The starting design is a 75-residue minibinder with three helices and a short tail, modelled against the bacterial cell division ATP-binding protein FtsE. The structures are computed, and so is every effect on binding described here; none has been measured.

Target sequence: MIRFHNVTKHYGRTGMALEKVDLAFQQGEFAFITGRSGAGKTTLLKLLYAAEHPTHGDVLLEGRSVARLHPSSVPWLRRNMGIVVQDFRLLPRRSIFENVALPLEVCGVKRGELRPRVRQALARVGLEGMGKRRPGELSGGEQQRVAIARAIVNRPSILLADEPTGNLDHYLSSDIMDLLVGICRDQGATVLVATHDQDQVKRHDFREVHLRGGRIEFDRRSQHGPSGNVTALKQPGDEATHSSPPGTEAGDERDEPQGQRESPSEAQA

Starting binder sequence: MKIFLQGHQLALQTQEMFLGPAGVKYYKKPLEKLFKKFLKKAKKTKSEEEDDELEKKYWKEYLKLMRKIPSLPPR

The two are predicted to dock like this:
């Protein structure tokens, strides 16, 4: 799905942001990109979502070089990605509905298809019925859920989250991370989360690619399989949100996401 | 003018989201022309309501330009 071939990225006076990075991510994979501030996490994601050119090497998306795309084709690449950032970047003078509809409108989706698709995306993030409100009426956690709804409304094959919980408290951070995990499982999207929050990483048994000084320090695969099909040694982090009380043990065998969003009859009710 | 300028800053952010830095550079002329046209009108607004209405009109035209830019993979 995504491949970094011997990637080096140097920013003039800032220096070496990435050095000889070799990585590959499979379709439908959830992976953490970890490291201290300045370790190269954001640079790695920007080679994808900003289509920045590596100094050396190549970046491939579905076998196609991102670094060699003509500038006229970069908008196509960007519209096939969902992007979530720390500061939400919501339009404060637009309703929640209008914020979430934006990727559909830019892609020319017909007016009759906007409402049902936006409603579905809002329901997926737990904001059903809030379309008429504005960002200023929402908490930080709710605003990030709107940003996630906007990122997924087009059902992208790739979701890139750059410090998606960086402006949130610990409990809201857990809620948002659980939502991103659920989107990966429900929609089969490849999800990459850049974070320095080790507590969130420890809550989940997903691949962790750790950067230090612009190099991969380690690349730890899930102990129990891809996509977090953990059956016995699951991390206890599921209880950090309001949706689950403390003390739930590993052993939950359900692969279904929270909220049963894939059931058409339940979504319509 | 404040609402219009805020809308423009968010249009720049959205533009980068959908076009990327290289795409912004490639497609920038029509978008800059649109901004300059509306900036002249924004300098004449006398109330928050006029500013808000102008920003809505600007955004509508901005979306029309963005729809003209390819949204499907090249063959």
């Amino acid at each position: 799905m995504i491949r970094f071939h011997n990637v080096t990225k140097h920013y003039g006076r800032t220096g070496m942001a990435l050095e000889k990075v070799d990585l590959a991510f499979q379709q439908g994979e959830f992976a953490f990109i970890t490291g201290r501030s300045g370790a190269g996490k954001t640079t790695l994601l920007k080679l994808l979502y900003a289509a920045e050119h590596p100094t050396h090497g190549d970046v491939l998306l579905e076998g196609r070089s991102v670094a060699r795309l003509h500038p006229s084709s970069v908008p196509w690449l960007r519209r096939n990605m969902g992007i979530v950032v720390q500061d939400f970047r919501l339009l404060p003078r637009r309703s929640i509905f209008e914020n979430v509809a934006l990727p559909l409108e830019v892609c020319g989706v017909k007016r009759g298809e906007l409402r049902p698709r936006v409603r579905q995306a809002l329901a997926r993030v737990g904001l059903e019925g809030m379309g008429k409100r504005r960002p200023g009426e929402l908490s930080g956690g709710e605003q990030q859920r709107v940003a996630i709804a906007r990122a997924i409304v087009n059902r992208p094959s790739i979701l890139l989250a750059d410090e998606p919980t960086g402006n949130l408290d610990h409990y809201l951070s857990s809620d948002i991370m659980d939502l991103l995990v659920g989107i990966c499982r429900d929609q089969g999207a490849t999800v990459l989360v850049a974070t320095h929050d080790q507590d969130q990483v420890k809550r989940h048994d997903f691949r962790e690619v750790h950067l230090r000084g612009g190099r991969i320090e380690f690349d730890r695969r899930s102990q129990h399989g891809p996509s977090g099909n953990v059956t016995a040694l699951k991390q206890p982090g599921d209880e950090a949100t309001h949706s689950s009380p403390p003390g739930t043990e590993a052993g939950d065998e359900r692969d279904e996401p929270q909220g049963q969003r894939e059931s058409p009859s339940e979504a319509q009710a | 003018m404040k609402i219009f300028l805020q809308g423009h800053q968010l249009a720049l952010q959205t533009q980068e989201m959908f076009l990327g830095p290289a795409g912004v550079k490639y497609y920038k002329k029509p978008l800059e022309k649109l901004f300059k046209k509306f900036l002249k009108k924004a300098k004449k607004t006398k109330s928050e309501e006029e500013d808000d209405e102008l920003e809505k009109k600007y955004w509508k035209e901005y979306l029309k330009l963005m729809r003209k830019i390819p949204s499907l993979p090249p063959r």

Binder helix 1 runs from the target's L91, P92 and R93 to a nonpolar helical patch made of L102, P103 and V106. Binder helix 2 lies against the target's H70, P71 and S72. Helix 3 forms a salt bridge from binder E55 to target R94, passes the nonpolar patch, and ends in backbone hydrogen bonds to target R79. Each round makes substitutions in the working design, meaning the best one so far, and is compared with it.

Round 1 tries E16->D in helix 1, and here is what it does: it keeps predicted affinity about the same. The glutamate uses its backbone to hydrogen bond with target R78, while the shorter aspartate rests against target Y49. R78 finds new partners in the backbone of binder F18 and in binder Y27, but F18 loses target V106 and binder I69 loses target P75. These gains and losses may simply cancel, and E16 stays.

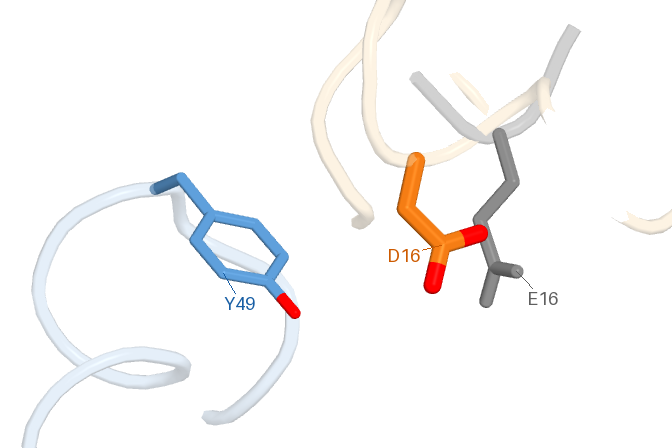
E16->D is shown beside target Y49, with the old side chain gray, the new one orange and the target's residues blue. Here and below, any dashes link polar atoms that lie close in one sampled model; some don't hold up in repeat predictions, and the text doesn't count them.

Round 2 places F18->M in the working design, which shifts predicted binding unfavorably. The phenylalanine, in helix 1, lies against target L102, P103 and V106. With methionine, the binder cannot be placed on the target with confidence, so there are no new contacts to read. Both residues are hydrophobic, which suggests that the patch needs the broad, rigid ring as well as a nonpolar surface. F18 is kept.

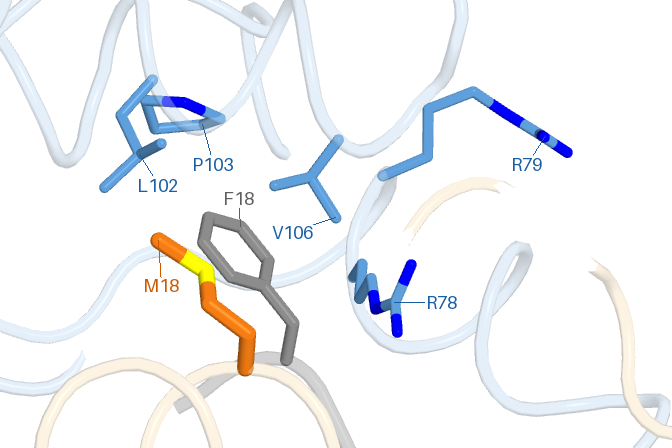
F18->M is shown with target R78, R79, L102, P103 and V106.

Round 3 makes L19->R, which, judged against the working design, confers diminished predicted binding. The leucine follows F18 in helix 1 and sits against target P75, and the arginine variant has no reliable bound position. A likely reason is that it replaces a nonpolar contact with a positive charge near the target's own R78 and R79. L19 remains.

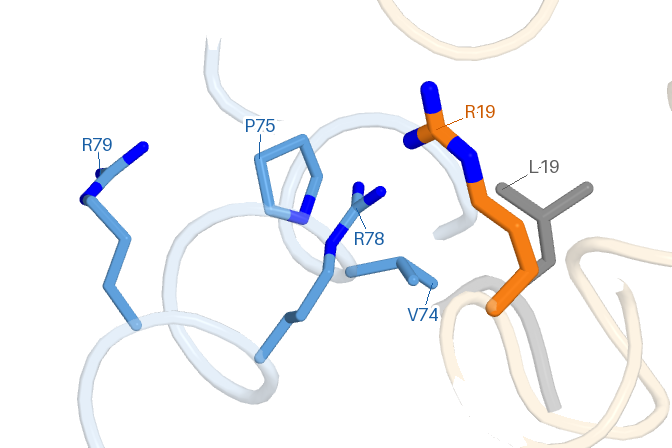
L19->R is shown with target V74, P75, R78 and R79.

Round 4 combines E55->D and S71->L in helix 3, and for the complex the pair is predicted to be roughly affinity-neutral. Aspartate preserves the salt bridge to target R94. Leucine keeps the serine's contact with target R79 and also reaches target C107. Elsewhere, binder M17 meets target R150 and binder P74 meets target L69, while binder W59 leaves target L102. The added contacts bring no clear net benefit, and neither substitution is carried forward.

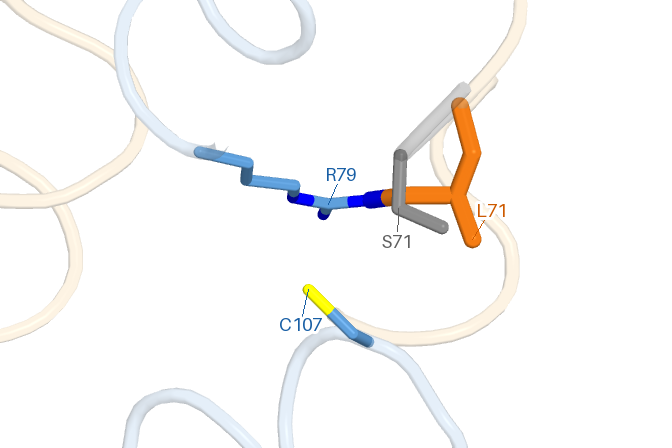
S71->L is shown with target R79 and C107.

Round 5 tests L63->K: predicted binding deteriorates sharply versus the working design. This helix 3 leucine only grazes target L102, E105 and V106, yet with lysine the model settles on no dependable complex. A lysine could in principle pair with E105, but it may cost more to put a charge at the edge of a nonpolar patch, or to disturb the binder's own packing. L63 stays.

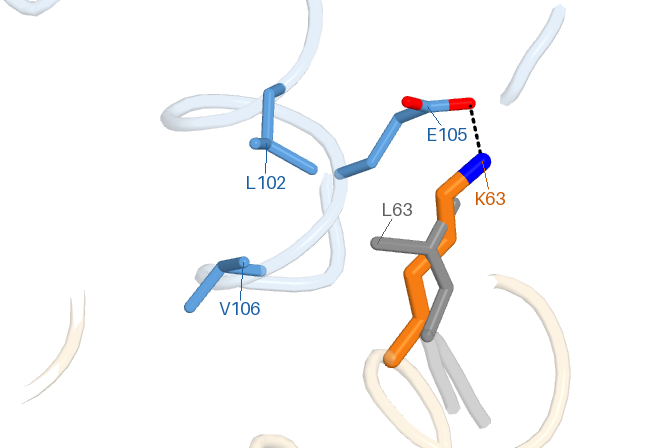
L63->K is shown with target L102, E105 and V106.

Round 6 brings L31->M, which looks like an improvement in predicted binding. Neither side chain at this helix 2 position touches the target consistently. The binder shifts its pose, and its W59 loses contact with target L102. The contacts do not explain the gain, though a more flexible side chain might let the helices settle differently. M31 enters the working design.

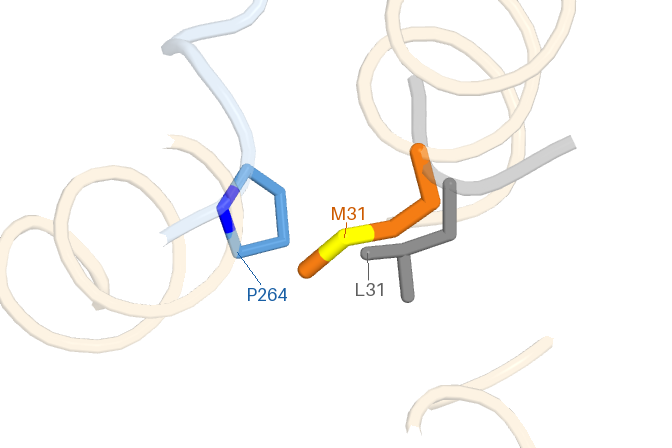
L31->M is shown with target P264.

Round 7 tries K57->E in helix 3, and its effect is to lower predicted affinity. Neither residue has a stable target contact, but the charge reversal comes with a change of pose. Binder P21 gains target A50, while binder F18, A22 and Y26 lose target V106, P71 and H70, respectively. The harm therefore seems indirect, arising from looser seating of helices 1 and 2. K57 is retained.

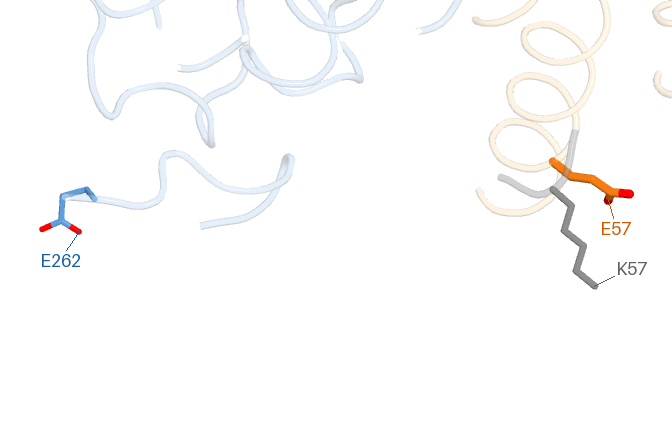
K57->E is shown with target E262.

Round 8 puts Y26->D and K56->E into the working design, and together they shift predicted binding very unfavorably. The tyrosine in helix 2 covers target H70, P71 and S72, whereas the lysine in helix 3 has no lasting contact at this stage. The double variant yields no trustworthy placement. Trading a large ring for a small acid is a plausible cause, but the two effects cannot be separated, and round 7 shows that a lysine without contacts can matter too. Both substitutions are dropped.

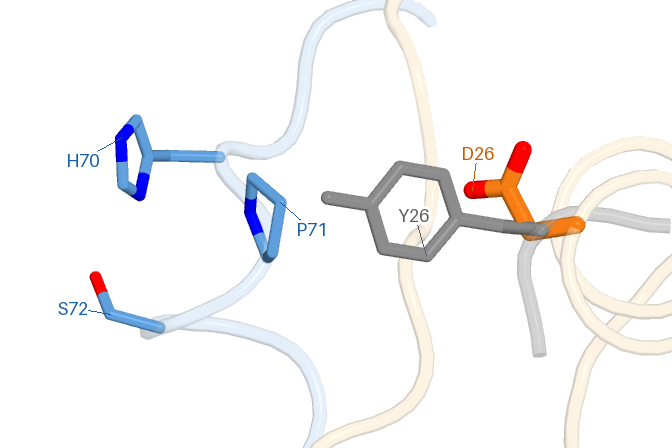
Y26->D is shown with target H70, P71 and S72.

Round 9 pairs F18->Q with Y58->F and, judged against the working design, confers greatly diminished predicted binding. F18 again gives up its place on target L102, P103 and V106, this time to a polar amide, and the bound position becomes uncertain. Y58, in helix 3, has no regular target contact and loses only its hydroxyl. The result fits the need for a ring suggested by methionine in round 2, although Y58->F may contribute. Neither is kept.

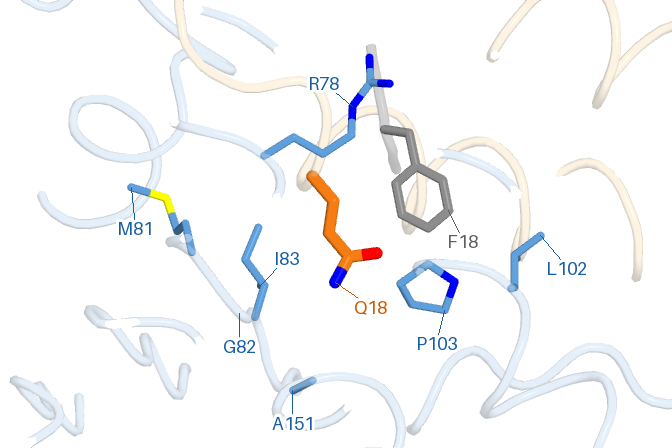
F18->Q is shown with target residues including R78, I83, L102 and P103.

Round 10 makes Y62->R, which is predicted to be a strongly affinity-reducing change for the complex. The tyrosine in helix 3 does not steadily engage the target, but the arginine variant cannot be confidently positioned. No lost contact accounts for this. The ring may support the binder's fold, or the added positive charge may be unwelcome near an arginine-rich surface. Y62 stays.

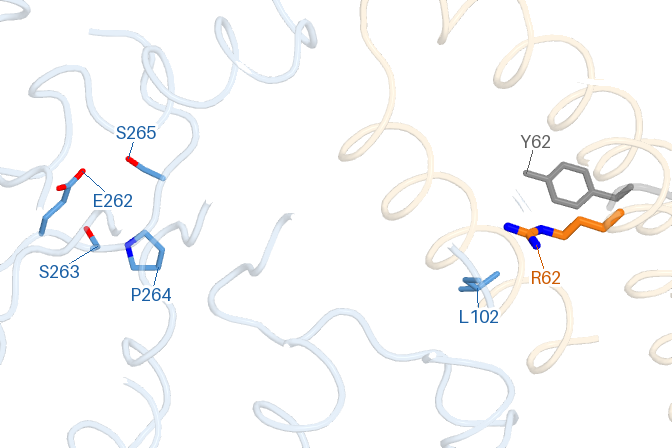
Y62->R is shown with target L102, E262, S263, P264 and S265.

Round 11 tests P70->M at the end of helix 3: predicted binding improves greatly over the working design. The proline only brushes target R79. Methionine packs against target P75, R79 and V106, and its backbone hydrogen bonds to R79. The pose shifts, and R75 in the binder's tail now lies on target H70 and makes a backbone hydrogen bond with target S73. Binder W59 loses target L91, and binder P73 loses target W76. The long nonpolar side chain probably fills space that proline cannot reach, and removing proline may also relax the backbone. M70 is carried forward.

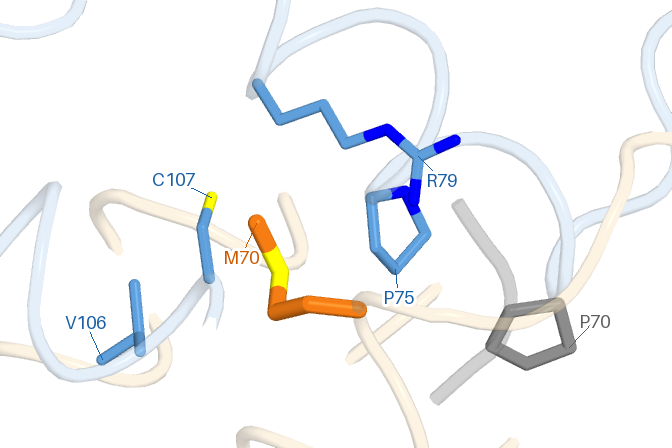
P70->M is shown with target P75, R79, V106 and C107, with the old binder laid onto the new pose.

Round 12 brings Q13->E in helix 1, which looks like a wash for predicted binding. Both side chains rest against target L91. They are nearly the same shape and the new charge forms no salt bridge, which may be why so little changes. The working design keeps Q13.

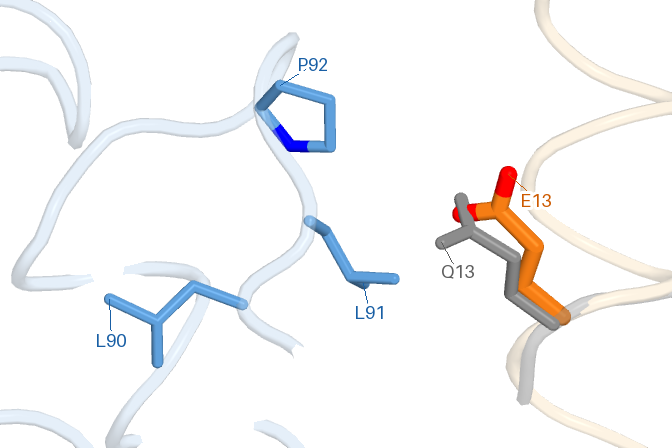
Q13->E is shown with target L90, L91 and P92.

Round 13 tries Q6->E and L10->E in helix 1, and together they raise predicted affinity. Q6 merely lies against target R93, whereas E6 forms a salt bridge with it. L10 touches target L91 and R94, while E10 lies along L91, P92 and R93, hydrogen bonds to the R93 backbone and forms a salt bridge with R94. Binder D52 and E55 also pair with R93, and binder Q13 hydrogen bonds to the backbone of target R89. Binder I69 loses target P75, and binder P74 loses target R64. Surrounding the loop's arginines with acids is the likely source of the gain, though neither substitution can be credited alone. Both join the working design.

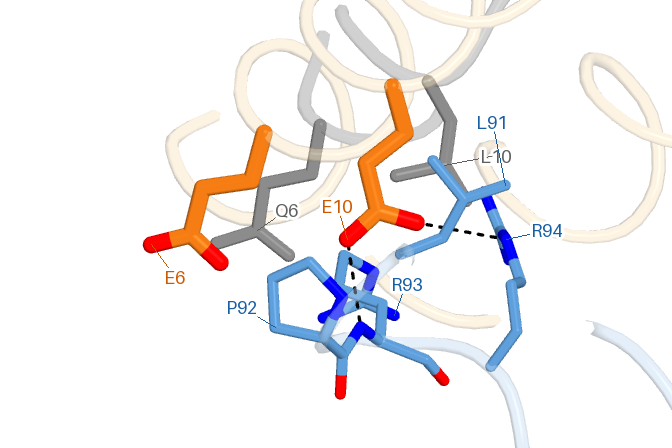
Q6->E and L10->E are shown with target L91, P92, R93 and R94.

Round 14 places R75->K in the tail of the working design, leaving predicted binding about where it was. Like arginine, lysine lies against target H70 and keeps the backbone hydrogen bond with target S73. Neither interaction appears to need arginine's guanidinium group. Binder R75 stays.

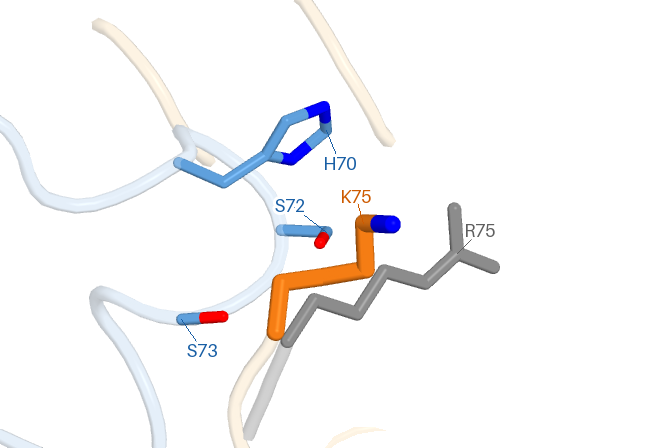
R75->K is shown with target H70, S72 and S73.

Round 15 makes I3->L, which, judged against the working design, confers no clear change in predicted binding. The isoleucine near the start of helix 1 is only just in reach of target R93. Leucine sits more firmly against it, as does binder E55 in this variant. The extra packing seems to add little at an arginine already held by salt bridges, and I3 is kept.

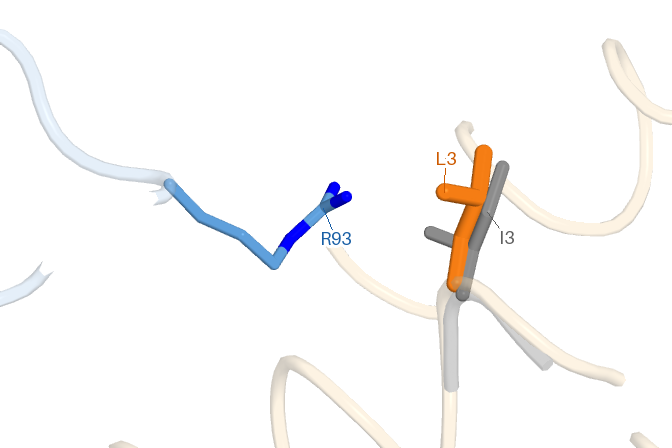
I3->L is shown with target R93.

The best design overall is the one from round 13, carrying Q6->E, L10->E, L31->M and P70->M. It is predicted to bind far better than the starting design, and its interface is modelled with confidence.

Final binder sequence: MKIFLEGHQEALQTQEMFLGPAGVKYYKKPMEKLFKKFLKKAKKTKSEEEDDELEKKYWKEYLKLMRKIMSLPPR

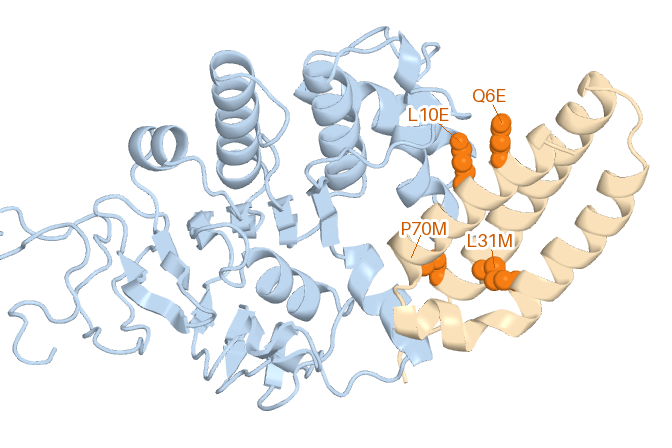
The whole final complex is shown with the target pale blue, the binder pale orange and the side chains that differ from the start as orange spheres.

On this target, the predictions favor a binder that covers the nonpolar patches and brings acids to the basic loop. They favor an aromatic ring at binder position 18 against target L102, P103 and V106, leucine at 19 against target P75, and a long nonpolar side chain at 70 spanning target P75, R79 and V106. Glutamates at binder positions 6 and 10, tested only as a pair, suit target R93 and R94, alongside binder D52 and E55. Binder Y26 on target H70, P71 and S72 also looks worth keeping, although it was never changed alone. Conservative swaps at binder positions 3, 13, 16 and 75 make little predicted difference.

The predictions disfavor replacing the binder's F18 ring, even with hydrophobic methionine, and putting positive charges at binder positions 19, 62 or 63. Residues with little or no target contact also need care, since the models prefer methionine to leucine at binder position 31 and lysine to glutamate at 57.